Q: The target is a response regulator transcription factor from an Anaerolineales bacterium: MSLPANKILIVFDEPMIAQLYDLILRNQGFETVVADLAAEPDIEWWLNDIDLVVFEKNMYFPKHALTSDHLFSRAKGSISSIVLVNKADDPTPFDSGLQHRGLRKPVAPDRLKAVVQDIFANA

The starting nanobody, numbered sequentially, is: QVQLVEYGGGSVQAGGYLRLSCVASGSIFSPYFVGWYRQAPGKERELVASIVFGGLTLYADSVKGRFTISRDNAKNTVYLQMNSLKPEDTAVYYCAAIESTKYLKQYWGQGTQVTVSS

In silico complex, binder last:
């Protein structure tokens, strides 16, 4: 298991939802940071030193031209991910293996914890 | 149905203090997440303080050490104690809640004005 703390980036286009998941994961003992694109618009800056990104399908940040597809394309290959999807949505291409998981909403806090732990254990 | 109402806003001199309360109606409302937000004219609404089930709190850097969020579940009330107030704290303050992680339905209060004069 890696000595460095595993760090989770939280990216949502609804601020209260980002803040909810930030507190859920912090309460479970994980180190988290919430992307603040108004403060720093470059998503590559936020992905630096990140082990896992938690985001939602169909996000859109119009001022920054950032979508879920753009975020995933920048993270895949080196950063694990969890995408939250609506019940009827197709989670592909975001649900594509052990390190890129799709979770259908509603997501219970214990289910989220288990998936994060599984990702970190297999990193 | 759940409604949130903010109390305790008003005008105060810099260095003063105020205590806001957010009262939730509904006899079985026990929100998972409660946050205080503020919005100054011409600015975006920002989270000031939040509390989740289990008691974990988070504060914006601009208010750390000055503001304290707390909850009294028996009264369905969440408080924001604001000490050492600055003119920069002038804003409309809103209470917001998410009742359950299952449905993520958001509830917002109408807001209460806080004005801090020098």

A: All structures and binding effects here are predictions from computer models, not measurements.

Q: The first variant changes the binder's Tyr32 to Arg, Phe33 to Tyr and Thr101 to Glu. Both CDR1 aromatics touch the target's Leu20, Phe33 also meets Met16 and Leu23, and Thr101 grazes Leu20 and Pro106. Does binding strengthen?

A: No, predicted binding weakens, and the start remains the baseline. No reliable pose emerges; perhaps the added polarity suits this hydrophobic patch poorly.

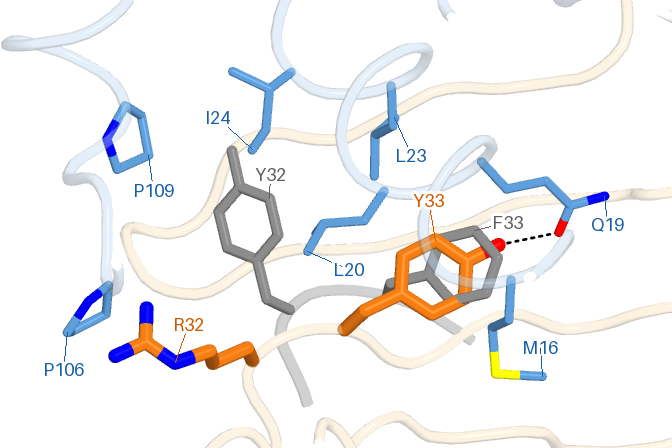
Phe33 to Tyr and Tyr32 to Arg near the target's Leu20 and Leu23, with old side chains gray, new ones orange and target residues blue. Dashes in these pictures mark polar contacts in a single prediction; the text follows the consensus of the predictions, so the two can differ.

Q: In CDR3, Ile98 touches the target's Met16, Ile17 and Leu20, Lys102 has no stable contact, and Gln106 hydrogen-bonds to Glu14 and touches Met16. How do Ile98 to Val, Lys102 to Gly and Gln106 to Met alter recognition?

A: Predicted recognition improves greatly, making this the baseline. The pose shifts: Val98 loses contact, Gly102 skims the target's loops, and Met106 packs against its Met16 and Ile17. The binder's framework Tyr37 and Arg45 gain hydrogen bonds. Better hydrophobic fit may contribute, but no mutation is isolated.

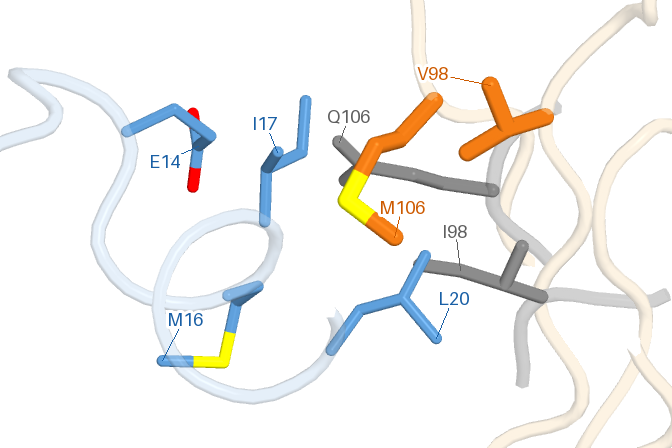
Gln106 to Met and Ile98 to Val beside the target's Glu14, Met16 and Ile17.

Q: In CDR2, Leu58 lies against the target's Leu23, Ile24 and Asn27, while Tyr59 brushes Leu23. Would Leu58 to Met with Tyr59 to Glu be a gain or a loss?

A: A predicted loss. In a different pose, Met58 touches the target's Gln19 and Glu59 holds nothing. Branched leucine may fit that helix better.

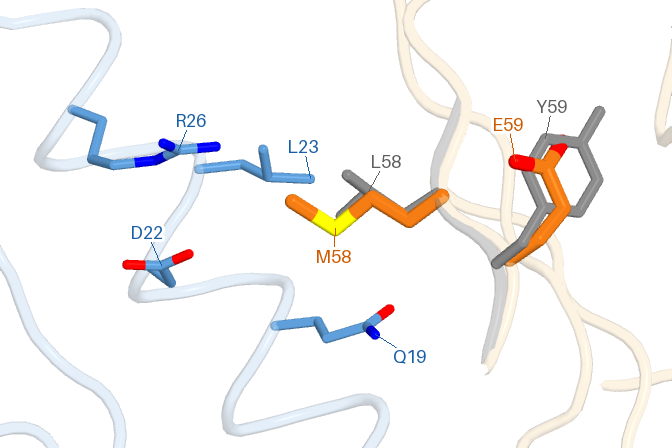
Leu58 to Met and Tyr59 to Glu near the target's Gln19 and Leu23, with the old binder overlaid on the new pose.

Q: Phe33 now rests on the target's Leu20, Ser100 grazes Lys105 and Pro106, and Thr101 grazes Lys87. What is your verdict on Phe33 to Ile, Ser100 to Val and Thr101 to Ser?

A: A large hindrance, as modelled. The binder docks differently, with Ile33 on the target's Met16, Gln19 and Leu20, while positions 100 and 101 detach. The new packing apparently cannot compensate.

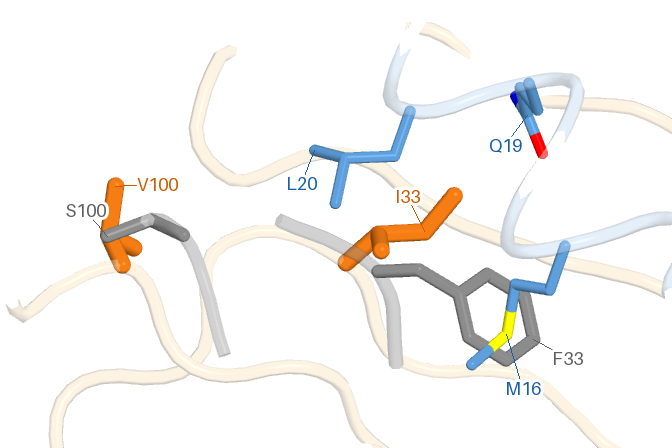
Phe33 to Ile and Ser100 to Val, overlaid on the new pose, with the target's Met16, Gln19 and Leu20.

Q: Next, Phe33 to Ile joins Leu56 to Glu and Leu104 to Pro. The old residues touch the target's Leu20, Pro109 and Lys105, respectively. True or false: this variant binds less tightly?

A: False; predicted binding is roughly equal, and the baseline stays. In another pose, Ile33 repeats those contacts, Glu56 forms a salt bridge with the target's Arg26, and Pro104 meets Leu20, Tyr21, Val107 and Pro109. These may offset what the rearrangement costs.

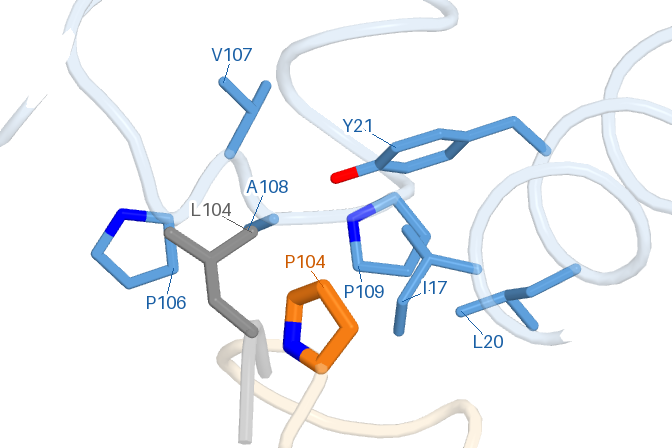
Leu104 to Pro, overlaid on the new pose, among the target's Leu20, Tyr21, Val107 and Pro109.

Q: Val52 sits against the target's Ile24 and Pro109, and Tyr59 brushes Leu23. Do Val52 to Trp and Tyr59 to Leu bring stronger binding?

A: No, computed binding weakens sharply, with no dependable pose. Tryptophan may be too bulky for valine's niche.

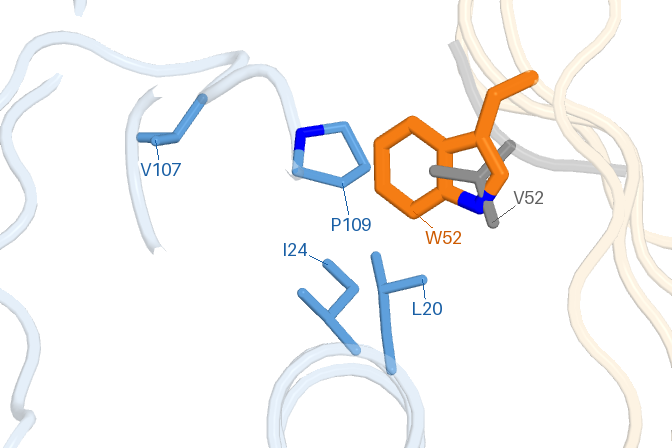
Val52 to Trp near the target's Ile24 and Pro109.

Q: Phe33 touches the target's Leu20, Thr101 grazes Lys87, and Gly102 skims Asn86, Lys87, Lys105 and Pro106. How do Phe33 to Ile, Thr101 to Asn and Gly102 to Tyr affect recognition?

A: Predicted recognition worsens. The pose changes, with Ile33 again on the target's Met16, Gln19 and Leu20. Asn101 is unengaged and Tyr102 leans on Pro106, perhaps too large to lie between the target's loops.

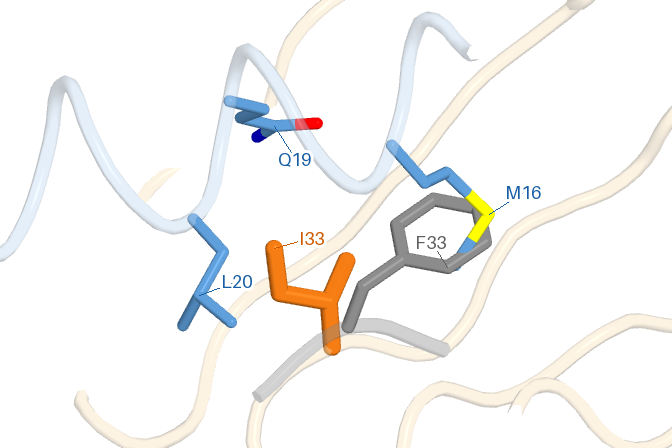
Phe33 to Ile, overlaid on the new pose, beside the target's Met16, Gln19 and Leu20.

Q: Given those same light loop contacts, would Thr101 to Gly with Gly102 to Lys be a gain or a loss?

A: A loss, by prediction. Neither keeps a contact, and the binder's Tyr32 leaves the target's Leu20. Restoring lysine may crowd the loop or repel the target's Lys87 and Lys105.

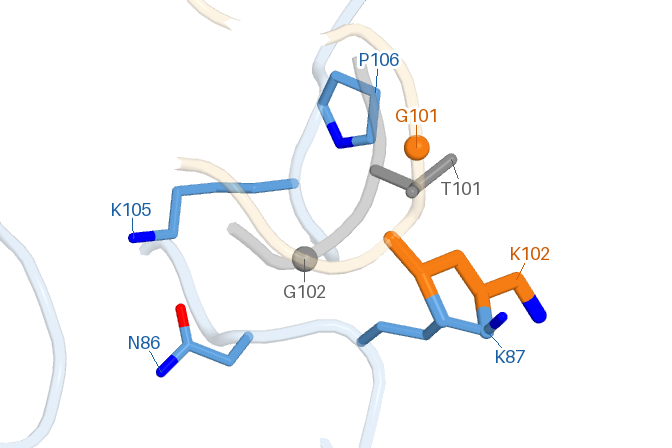
Gly102 to Lys and Thr101 to Gly near the target's Asn86, Lys87 and Lys105.

Q: Phe33 and Leu56 touch the target's Leu20 and Pro109, while Glu99 has no lasting contact. Do Phe33 to Ile, Leu56 to Asp and Glu99 to Gly help or hinder?

A: They are predicted to hinder. Ile33 makes its familiar contacts in a changed pose, while Asp56 and Gly99 hold nothing. Unlike the earlier glutamate, aspartate finds no salt bridge to replace leucine's packing, which may matter.

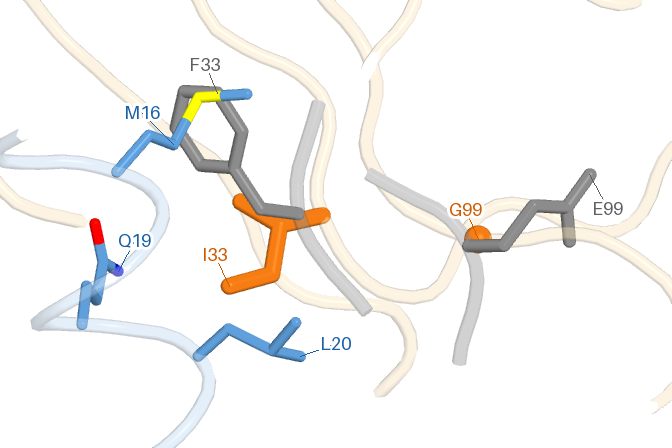
Phe33 to Ile and Glu99 to Gly, overlaid on the new pose, with the target's Met16, Gln19 and Leu20.

Q: Neither Val34 in CDR1 nor Tyr103 in CDR3 steadily touches the target. True or false: Val34 to Met with Tyr103 to Pro binds less tightly?

A: False; it is predicted to bind much more tightly and becomes the baseline. Met34 makes no contact, but Pro103 packs against the target's Asn86. The binder's Thr101 and Leu104 gain backbone hydrogen bonds to the target's Lys87 and Glu56. Proline may hold CDR3 in a suitable shape, though Met34 could contribute indirectly.

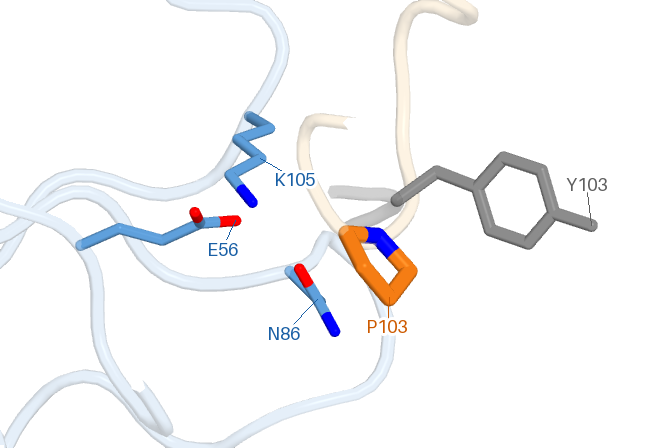
Tyr103 to Pro, overlaid on the new pose, near the target's Glu56, Asn86 and Lys105.

Q: Tyr32 now packs against the target's Tyr21 and Val107, hydrogen-bonding to the latter's backbone, and Phe33 touches Leu20. Do Tyr32 to Met and Phe33 to Tyr strengthen binding?

A: No, predicted binding falls steeply. Met32 touches only the target's Pro106. Tyr33 takes over the Val107 bond and meets Leu20, Tyr21 and Ile24, but the binder's Met106 loses its backbone bond to Glu14. Moving the tyrosine seems a poor substitute.

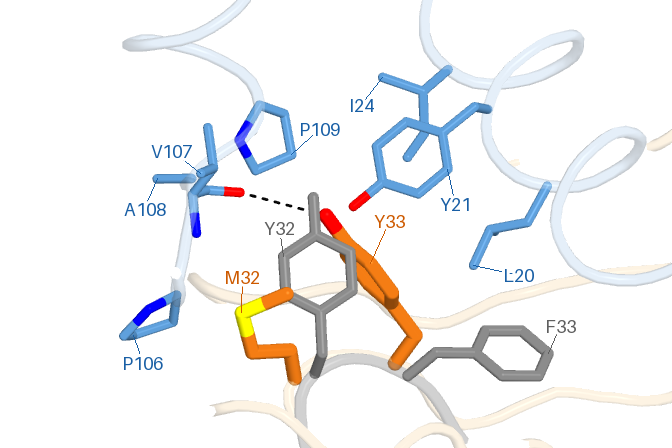
Tyr32 to Met and Phe33 to Tyr near the target's Leu20, Tyr21 and Val107.

Q: Tyr32 holds the target's Tyr21 and Val107, Pro103 touches Asn86, and Leu104 nestles among Phe12, Ile17, Tyr21, Glu56 and Lys105. How do Tyr32 to Asp, Pro103 to Ile and Leu104 to Ser alter recognition?

A: Modelled recognition worsens greatly. Asp32 touches the target's Pro106, Ile103 just grazes Asn86, and Ser104 hydrogen-bonds to Glu56 and Lys105. Those bonds probably cannot repay the lost hydrophobic packing and several lost backbone bonds.

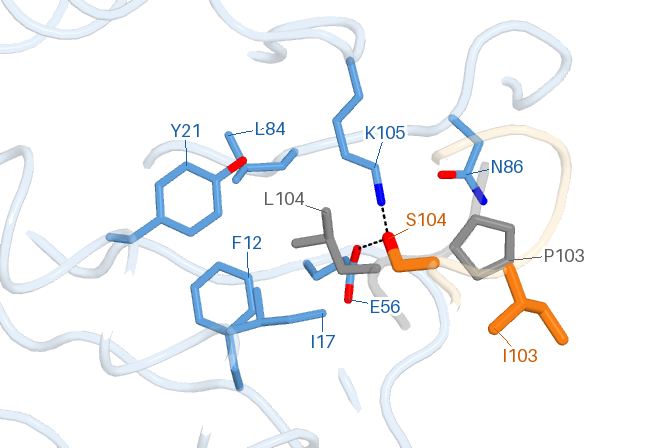
Leu104 to Ser and Pro103 to Ile near the target's Phe12, Glu56, Asn86 and Lys105.

Q: With Phe33 on the target's Leu20, Pro103 on Asn86 and Leu104 in that pocket, would Phe33 to Leu, Pro103 to Asp and Leu104 to Phe be a gain or a loss?

A: A large predicted loss. The pose shifts: Leu33 keeps the target's Leu20, Asp103 grazes Pro106, and Phe104 moves to Leu20, Tyr21, Ile24 and Pro109. The ring may not fit, or the loop may need its proline.

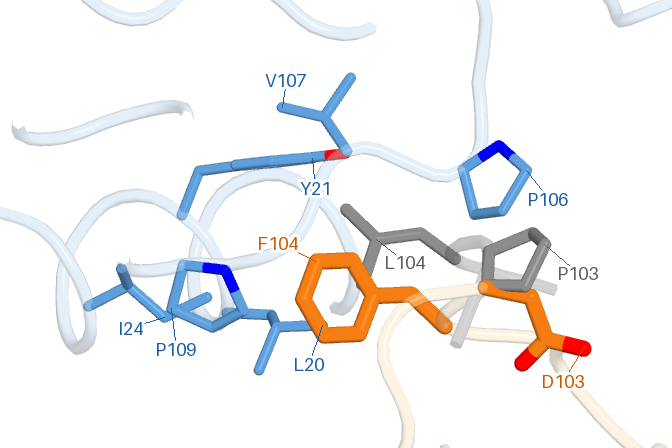
Leu104 to Phe and Pro103 to Asp, overlaid on the new pose, near the target's Tyr21, Ile24 and Pro106.

Q: Leu56 touches the target's Pro109, and Gly102's backbone hydrogen-bonds to Lys105. What is your verdict on Leu56 to Phe with Gly102 to Asn?

A: A major hindrance, in the models. Phe56 reaches the target's Pro109 and Asp110, and Asn102 meets Asn86, but the binder's Thr101 loses Lys87. A side chain at 102 may distort the loop.

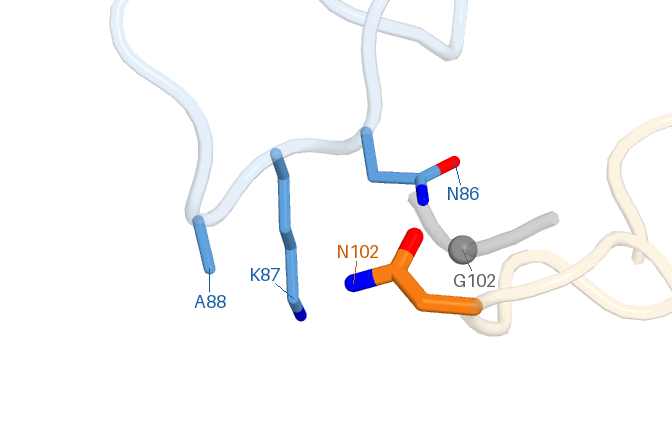
Gly102 to Asn beside the target's Asn86 and Lys87.

Q: Phe53 covers the target's Pro106 and Ala108, Leu56 touches Pro109, and Pro103 touches Asn86. True or false: Phe53 to Tyr, Leu56 to Asp and Pro103 to Tyr loosen binding?

A: True, predicted binding is much looser. Tyr53 keeps phenylalanine's contacts, Asp56 approaches the target's like-charged Asp110, and Tyr103 hydrogen-bonds to Asn58. The binder's Thr101 loses Lys87, and its Leu104 loses Phe12. Repulsion and a reshaped loop are both plausible causes.

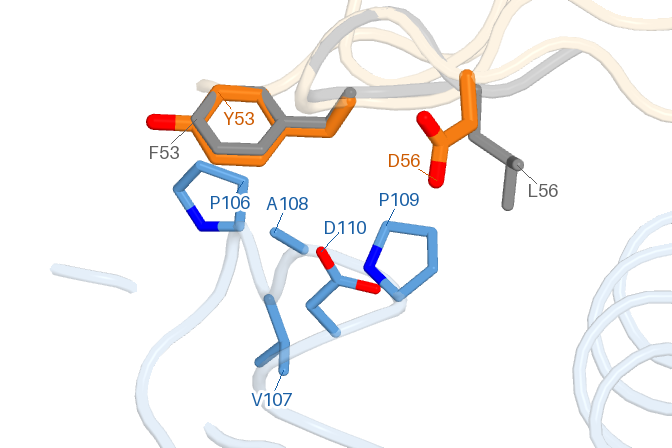
Phe53 to Tyr and Leu56 to Asp near the target's Pro106, Pro109 and Asp110.

Q: Ser100 grazes the target's Lys105 and Pro106, Gly102 bonds to Lys105, and Leu104 occupies the Phe12 pocket. Do Ser100 to Ile, Gly102 to Glu and Leu104 to Ser bring stronger binding?

A: No, expected binding weakens greatly. Ile100 meets the target's Lys105, Glu102 touches Asn86 near the like-charged Asp89, and Ser104 makes only faint contacts. Repulsion and an underfilled pocket probably contribute.

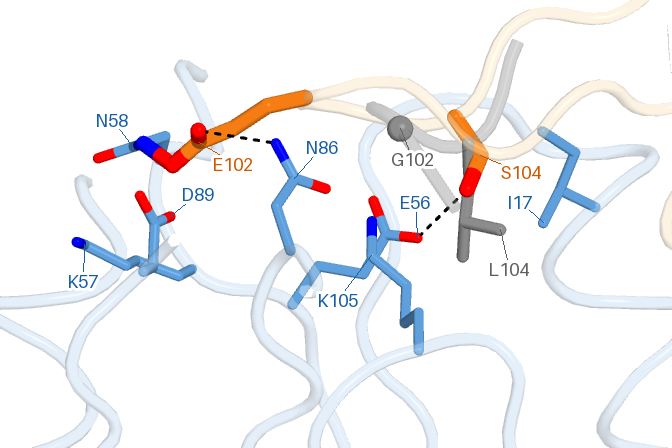
Leu104 to Ser and Gly102 to Glu near the target's Ile17, Asn86 and Asp89.

Q: Which design fares best overall?

A: The one carrying Val34 to Met, Ile98 to Val, Lys102 to Gly, Tyr103 to Pro and Gln106 to Met, predicted to bind far better than the start: QVQLVEYGGGSVQAGGYLRLSCVASGSIFSPYFMGWYRQAPGKERELVASIVFGGLTLYADSVKGRFTISRDNAKNTVYLQMNSLKPEDTAVYYCAAVESTGPLKMYWGQGTQVTVSS

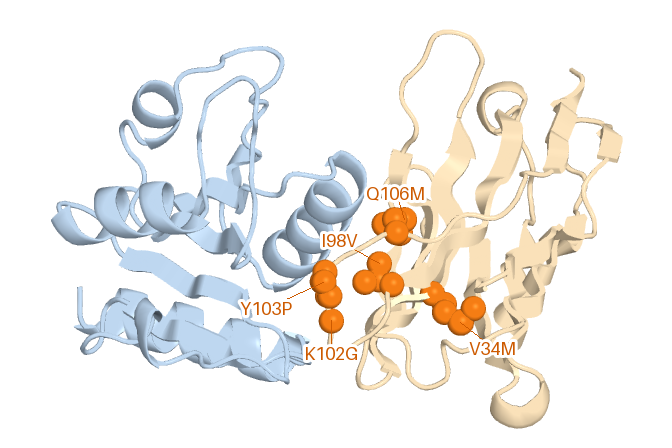
The final complex, target pale blue and binder pale orange, with side chains that differ from the start as orange spheres.

Q: What does this target want from a binder?

A: The predictions favor hydrophobic cover for the target's helix from Met16 to Ile24, supplied by the binder's Phe33, Val52, Leu58, Val98 and Met106, plus framework Tyr37, Arg45, Leu47 and Trp108. Across the target's Pro106 to Pro109, they favor the binder's hydrogen-bonding Tyr32 and nonpolar Phe53 and Leu56.

In CDR3, they favor Thr101, Gly102 and Pro103, a compact stretch making backbone bonds to the target's Lys87 and Lys105, followed by Leu104 filling the pocket beside the target's Phe12 and Ile17.

Since mutations always come in groups, individual effects remain inferences. With that caveat, the predictions disfavor bulk at binder position 52, side chains at 102, replacing Tyr32 or Pro103, serine or phenylalanine at 104, and acidic residues facing the target's Asp89 or Asp110.